Engineer: The target is an SMI1/KNR4 family protein from Gemmata. Its site is a mostly helical surface, which a 70-residue minibinder meets with two helices.

Target sequence: MTEADWLLCNDPLTLFAYLGIIRDRKARLFGVACVRRVMACLLDERSRRAVEISERFADKRASRRILAAARREAYSAFRAADQIAAHASVVALNASARGSEAHTLTVGTAGCAVSLITHLQGDDVGLAERQAHVNLLRDVFGNPFRPVTFSPSWRTSTAVTLAAQMYESRDFGAMPILADALQDAGCDSADVLDHCRGPGPHVRGCWVVDLVLGKE

Starting binder: MSKIDEIVDDFFRKTYKEVGKFQVEFFKKHGGVTRKNFFELVREPNKIFEKFEKTLDKEVREEKRKERKK

Predicted complex (target, then binder):
């Protein structure tokens, strides 16, 4: 795959397969971001809770034991459900997987979320959902053909405070302001600044926000 | 972590491995999901979980038996 192929690709499976070895936290946050787009379709509270706990687990704010318990409850939701509701619970089970299974199940998480929306809302909405997953993938993983050297001098208290506030609230509306703060700190990377000023989306796991916060 | 928790964790590890493999192959084969193949995507994880549930139930019963003897 070339950079041109990467930039033109509209299939999340192909892009994710190219990334190869990725950190468990990043894979988990990407899967969670995909599920949050269809959270309204997860009618059982146990399924929604498993997704919430999985996200906290990615940032070490939930233990393996707490994740395992939430997963058992999502499994009970799955066993109690029929057909479409069972599939919605499978999405939550995939997203709340533990350890090494997270890589394998990330593709399953995204794909099953698209299939759920396609079935409920039609093919056109499903195609748009696939594109939304490509956009999320690009926010979380960036462009592997364009590595960025992030200078510690760009981590001013202003930049860190902005990034942390956006991360905690999941409201990334201030990303252009983060770009201004980074530029004021001496950042001359067009890739960093254009990403922050671009149309988004931005989520927990955004590659720029992670660099500012020192997250992997 | 109790012995029961370990047995339950092993059930999920084995089951997720097989579910994940099915889902990846499904999406490779079909390129996307159509209404025709949606219910295969729904049914197969249920079959996989049911397969491993029999082993889970047996192992949990055996461990509870051991705990009662103490």
């Amino acid at each position: 795959m070339t950079e041109a192929d990467w930039l033109l690709c509209n299939d999340p499976l192909t892009l994710f397969a190219y990334l190869g070895i990725i950190r468990d936290r990043k894979a988990r946050l990407f899967g969670v971001a995909c599920v949050r787009r269809v959270m309204a379709c997860l009618l059982d509270e146990r399924s929604r809770r498993a997704v919430e706990i999985s996200e906290r687990f990615a940032d070490k704010r939930a233990s393996r034991r707490i994740l395992a318990a939430a997963r058992r409850e999502a499994y009970s939701a799955f066993r109690a459900a029929d057909q479409i509701a069972a599939h919605a619970s499978v999405v939550a089970l995939n997203a709340s997987a533990r350890g090494s299974e997270a890589h394998t199940l990330t593709v399953g998480t995204a794909g099953c979320a698209v299939s759920l929306i396609t079935h409920l809302q039609g093919d056109d909405v499903g195609l748009a959902e696939r594109q939304a997953h490509v956009n999320l993938l690009r926010d979380v993983f960036g462009n592997p053909f364009r590595p960025v050297t992030f200078s510690p001098s760009w981590r001013t208290s202003t930049a860190v405070t902005l990034a942390a506030q956006m991360y905690e609230s999941r409201d990334f509306g201030a990303m252009p302001i983060l770009a201004d703060a980074l530029q004021d700190a001496g950042c001359d990377s067009a890739d960093v600044l254009d990403h922050c000023r671009g149309p988004g989306p931005h989520v927990r796991g955004c590659w720029v926000v992670d660099l500012v916060l020192g997250k992997e | 972590m109790s012995k029961i928790d370990e047995i339950v964790d092993d059930f999920f590890r084995k089951t997720y491995k097989e579910v994940g493999k099915f889902q990846v192959e499904f999406f490779k084969k079909h390129g996307g999901v159509t209404r025709k193949n949606f219910f295969e995507l729904v049914r197969e994880p249920n079959k996989i979980f049911e397969k491993f549930e029999k082993t889970l139930d047996k192992e949990v019963r055996e461990e509870k038996r051991k705990e009662r003897k103490k």

Analyst: The structures and binding outcomes here all come from computation, with none measured at the bench.

Engineer: Take R35W, in the binder's second helix. R35 hydrogen-bonds to the backbone of target H119.

Analyst: Predicted binding is greatly reduced from the start, and the binder has no reliable placement. Tryptophan may be too bulky for this spot.

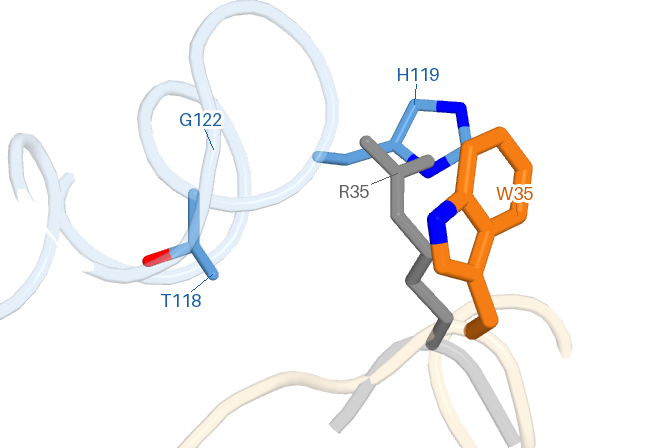
R35W overlaid on the earlier pose near target T118, H119 and G122, with the old side chain gray, the new orange and target residues blue. In every panel, a dashed line is a polar contact in that particular model; only those that persist from model to model count as bonds in the text.

Engineer: What about F11I, in the first helix? F11 rests against target Y75.

Analyst: It is predicted to weaken binding. I11 keeps no steady contact, probably because its shorter, branched side chain cannot reach the tyrosine ring.

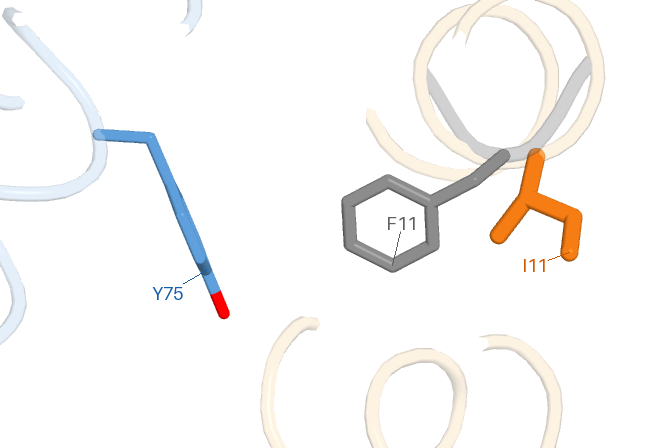
F11I beside target Y75.

Engineer: And F12Y/V24H? F12 packs against target R71, R72 and Y75, and V24 against target V107.

Analyst: The pair is predicted to be strongly deleterious, with no dependable pose. Both changes add polarity to packing positions, but this design cannot separate their effects.

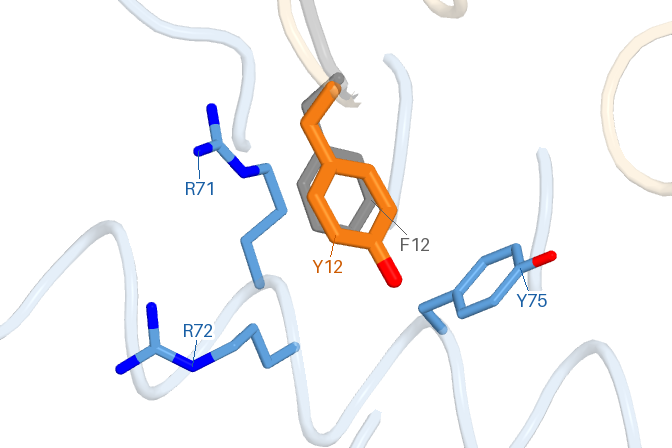
F12Y overlaid on the earlier pose, with target R71, R72 and Y75.

Engineer: What does F12Y do alone, against those same three residues?

Analyst: Predicted binding again falls sharply, and the placement is uncertain. One added hydroxyl is enough, perhaps because it lacks room or a hydrogen-bond partner.

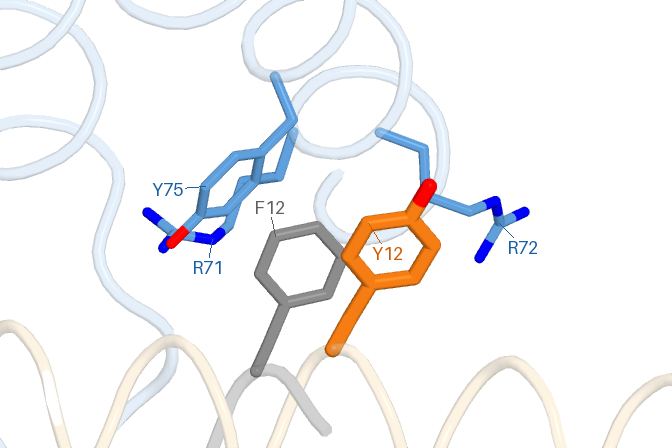
F12Y among target R71, R72 and Y75.

Engineer: How about D5L? D5, early in the first helix, has no steady target contact.

Analyst: It is predicted to weaken binding greatly, leaving no trustworthy pose. The contacts don't explain this, though losing negative charge near target arginines might matter.

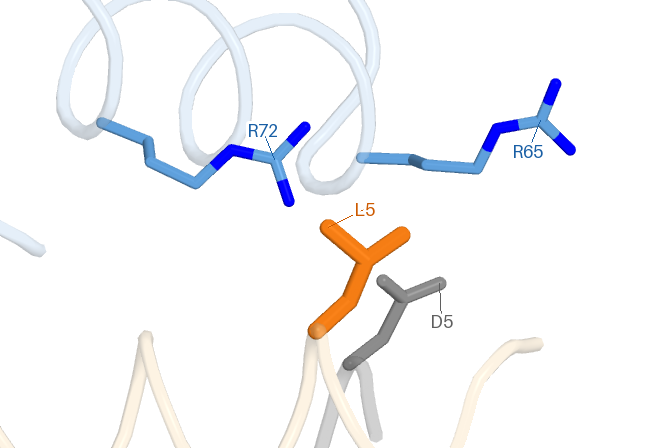
D5L near target R65 and R72.

Engineer: F12V/E50I replaces the ring lying on target R71, R72 and Y75, plus a second-helix glutamate with no steady contact.

Analyst: Predicted binding is much reduced, so the start remains the running best. No clear pose emerges. Valine may be too short to fill the space, but E50I could also contribute.

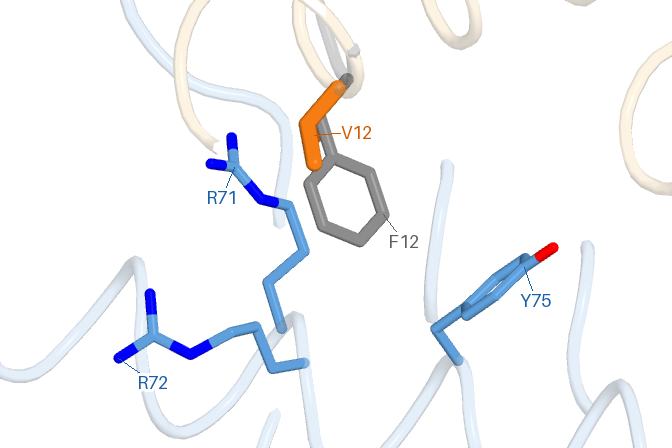
F12V overlaid on the earlier pose, with target R71, R72 and Y75.

Engineer: Consider R13D/Y16L, in the first helix. R13 grazes target E101. Y16 packs against target R71, L93 and A97 and hydrogen-bonds to the L93 backbone.

Analyst: This is predicted to be beneficial and becomes the running best. D13 forms salt bridges with target R71 and R98, L16 keeps the packing without the hydrogen bond, and binder D9 gains a bridge to target R72. An acid plausibly suits these arginines better than another positive charge, although neither change is isolated.

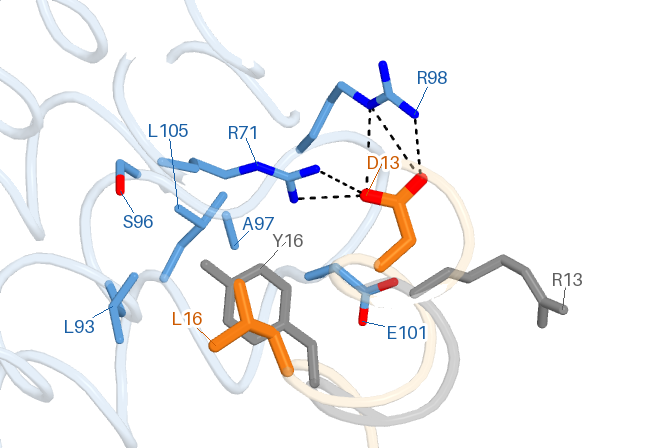
R13D/Y16L with target R71, L93, A97, R98 and E101.

Engineer: From there, what about D9E/L16R? D9 bridges to target R72 and R98, while L16 sits against target R71, L93 and A97.

Analyst: Predicted binding is far below the running best, with no reliable placement. R16 would bring positive charge to a hydrophobic patch flanked by arginines, and the longer E9 might disturb the bridges.

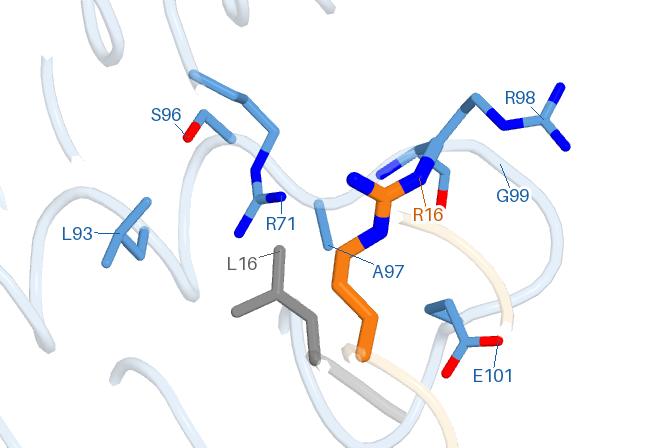
L16R near target R71, L93, A97 and R98.

Engineer: And D9L/F27D? D9 makes those two bridges, and F27, late in the first helix, covers target G111 and C112.

Analyst: Together they are predicted to be highly deleterious. L9 trades the bridges for packing on target A68, and D27 only brushes target L13. Binder Q23 loses target N94 and C112, and binder V24 loses target V107. Lost charge pairing and lost hydrophobic cover could both matter, despite a new bridge from binder D5 to target R72.

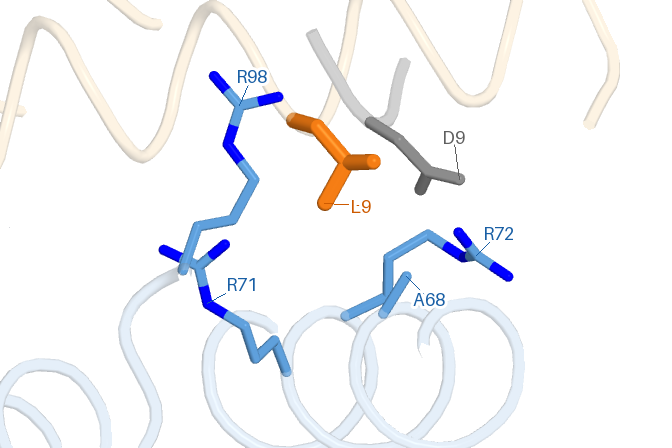
D9L with target A68, R71, R72 and R98.

Engineer: What about F12L? In the running best, F12 touches target R72 and Y75.

Analyst: Predicted binding is greatly improved, and the change is carried forward. L12 packs against target R71 as well as R72 and Y75. Binder D5 and D10 gain bridges to target R72 and R98, respectively, though binder F39 loses target Q83. Leucine, smaller than the aromatics but longer than valine, may let the helix settle so its acids reach the arginines.

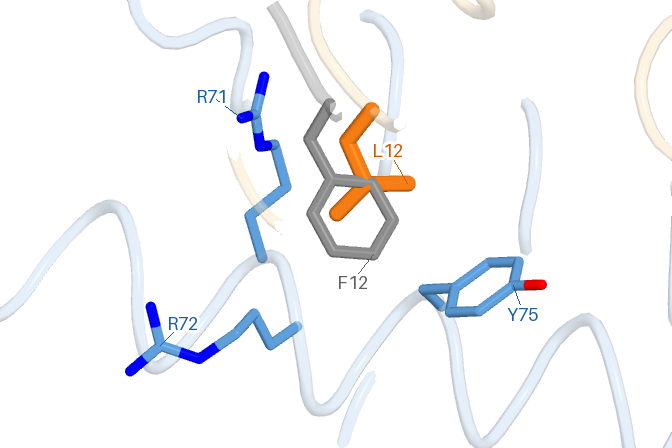
F12L among target R71, R72 and Y75.

Engineer: Next is M1E/F38R. The terminal M1 grazes target R65 and R72, and F38, in the second helix, nestles among target I84, H87, S115 and H119.

Analyst: This design is predicted to weaken binding. E1 has no steady contact, and R38 keeps only target H119, adding a hydrogen bond to it. Binder D10 also loses its bridge. Removing the ring from its niche is the likelier cause, though it is not isolated.

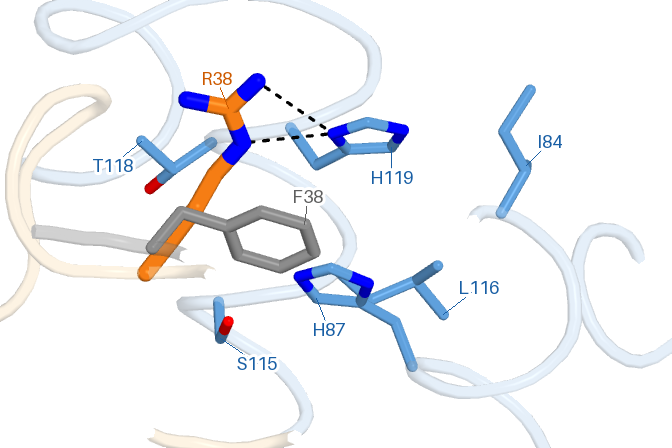
F38R with target I84, H87, S115 and H119.

Engineer: How does R35S/N46R fare? R35 bonds to the backbone of target H119 and, through its own backbone, to target D123. N46, in the same helix, touches target F78.

Analyst: Predicted binding is essentially unchanged, so the running best stays. S35 bonds to target D123 through both side chain and backbone. R46 keeps its packing and bonds to the backbones of target F78 and A81, while binder E53 bridges to target R79. These gains may merely offset the lost H119 bond.

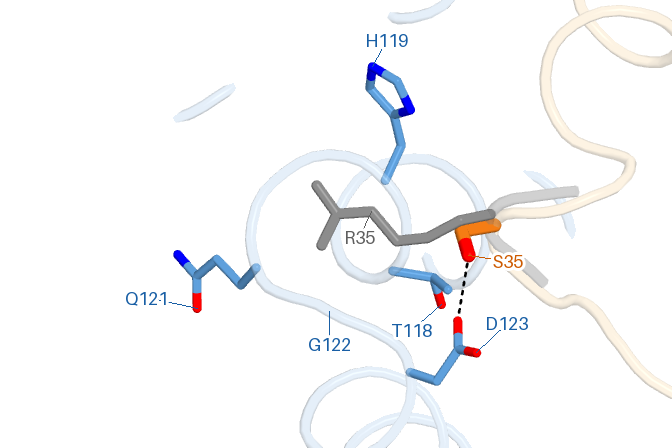
R35S near target H119 and D123.

Engineer: And F27W/F39Y? F27 lies over target G111 and C112, and F39, in the second helix, against target H119.

Analyst: The pair is predicted to be neutral. W27 covers target V107 and G111, and Y39 keeps H119, while binder V24 and L41 lose target V107 and C112, respectively. The larger rings seem to redistribute packing without improving it.

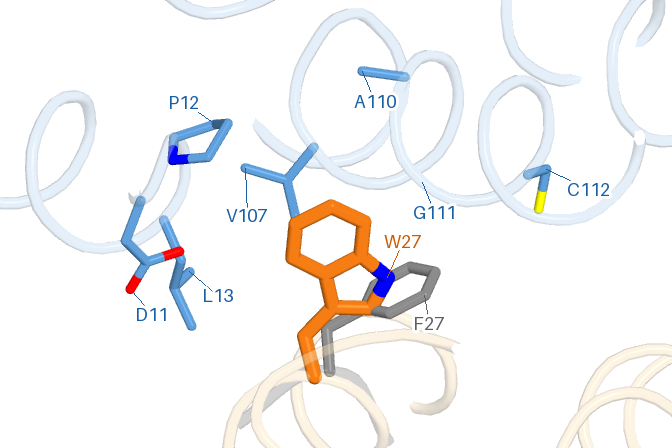
F27W with target V107, G111 and C112.

Engineer: What of R35K/F39K? Both old residues contact target H119, and R35 also bonds to target D123.

Analyst: There is little change in predicted binding. K35 retains the backbone bond to D123, and K39 has no steady partner, suggesting these two H119 contacts are dispensable.

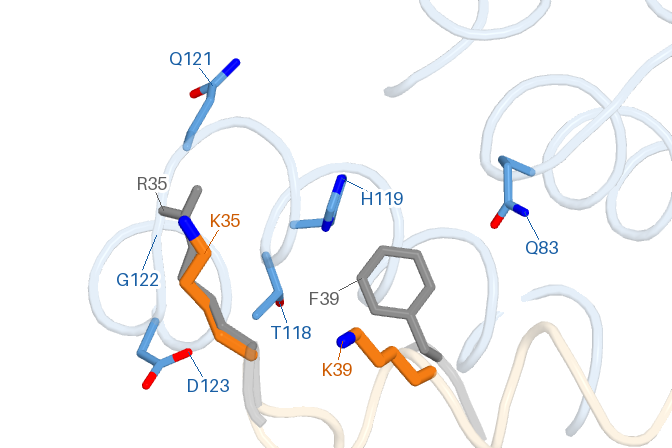
R35K/F39K near target Q83, H119 and D123.

Engineer: Then V8Q/R35D? V8, in the first helix, leans on target R72, and R35 has its bonds to target H119 and D123.

Analyst: It is predicted to be neutral too. Q8 still leans on R72, and D35 hydrogen-bonds to H119. Position 35 apparently needs no positive charge.

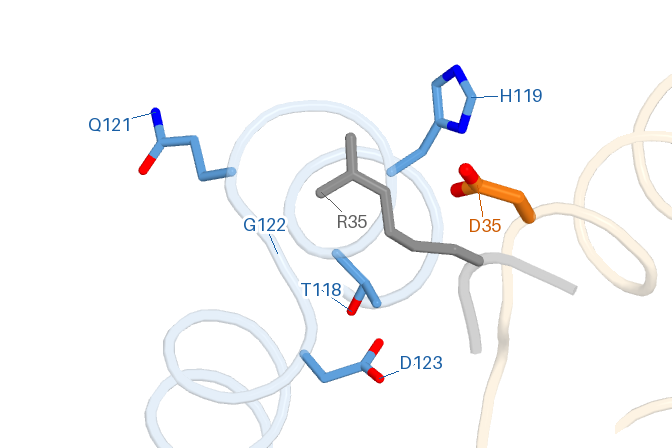
R35D near target H119 and D123.

Engineer: What does M1Q do? M1 only skims target R65 and R72.

Analyst: Predicted binding stays about the same. Q1 makes no steady contact, so the terminus probably contributes little.

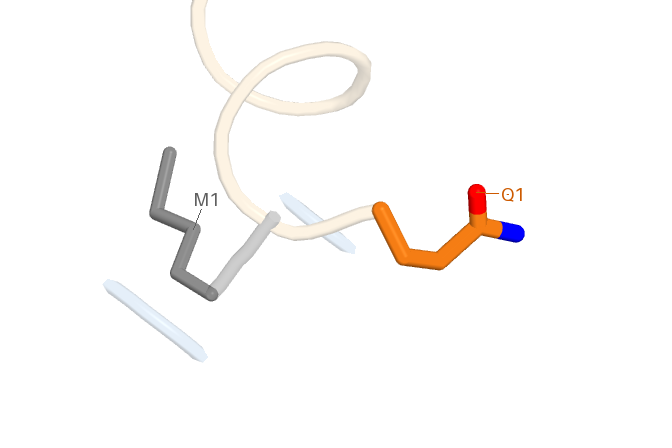
M1Q, with the old binder overlaid on the new pose and no target residue close enough to draw.

Engineer: How about L16M/V33T? L16 now touches target L93, and V33, in the connecting loop, touches target S115.

Analyst: These leave predicted binding roughly unchanged. M16 packs against target L93 and N94, and T33 keeps S115. Methionine stays hydrophobic and threonine resembles valine in shape, which may explain the tolerance.

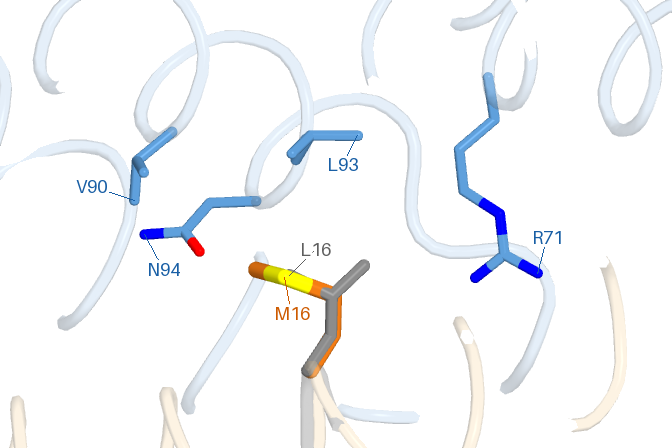
L16M with target R71, V90, L93 and N94.

Engineer: And V33K/N46D? V33 rests on target S115, and N46 on target F78.

Analyst: The combination is predicted to be neutral. K33 has no steady contact, and binder G31 and R35 lose their hydrogen bonds to the target. Binder D46 and E53 both bridge to target R79, which may compensate.

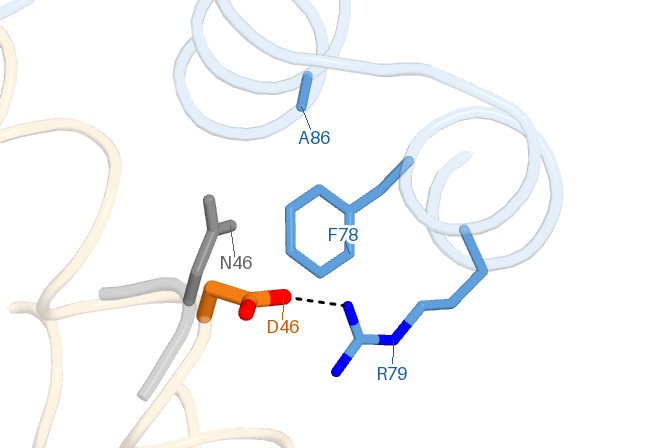
N46D near target F78, R79 and A86.

Engineer: Which design is best overall?

Analyst: The one carrying F12L/R13D/Y16L, whose predicted binding is far better than the start's, with a confidently modelled interface.

Its sequence: MSKIDEIVDDFLDKTLKEVGKFQVEFFKKHGGVTRKNFFELVREPNKIFEKFEKTLDKEVREEKRKERKK

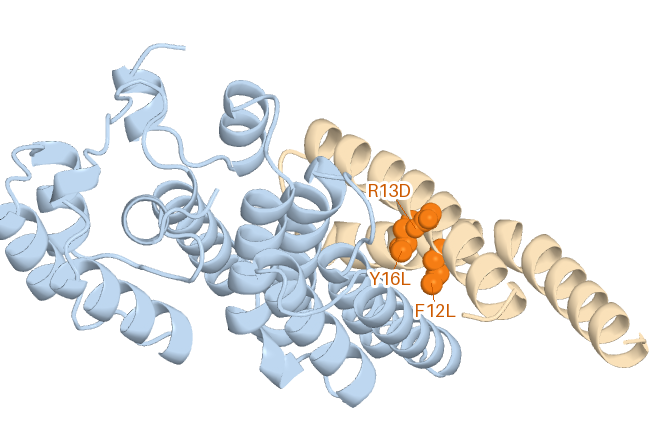
The final complex, with the target pale blue, the binder pale orange and the side chains changed by F12L/R13D/Y16L as orange spheres.

Engineer: So what does this target want from a binder?

Analyst: The predictions favor an acidic first helix, with aspartates at binder positions 5, 9, 10 and 13 facing target R71, R72 and R98. Alongside these, they favor leucine at 12 and leucine or methionine at 16. Aromatic rings appear to suit position 11 against target Y75, position 27 over target G111, and position 38 between target H87 and H119, although the evidence for 27 and 38 comes from paired changes.

Binder positions 1, 8, 33, 35, 39 and 46 look more forgiving. The predictions argue against isoleucine at 11, tyrosine at 12, leucine at 5 and tryptophan at 35. Less certainly, they also disfavor valine at 12, replacing D9, and putting charges at 16, 27 or 38.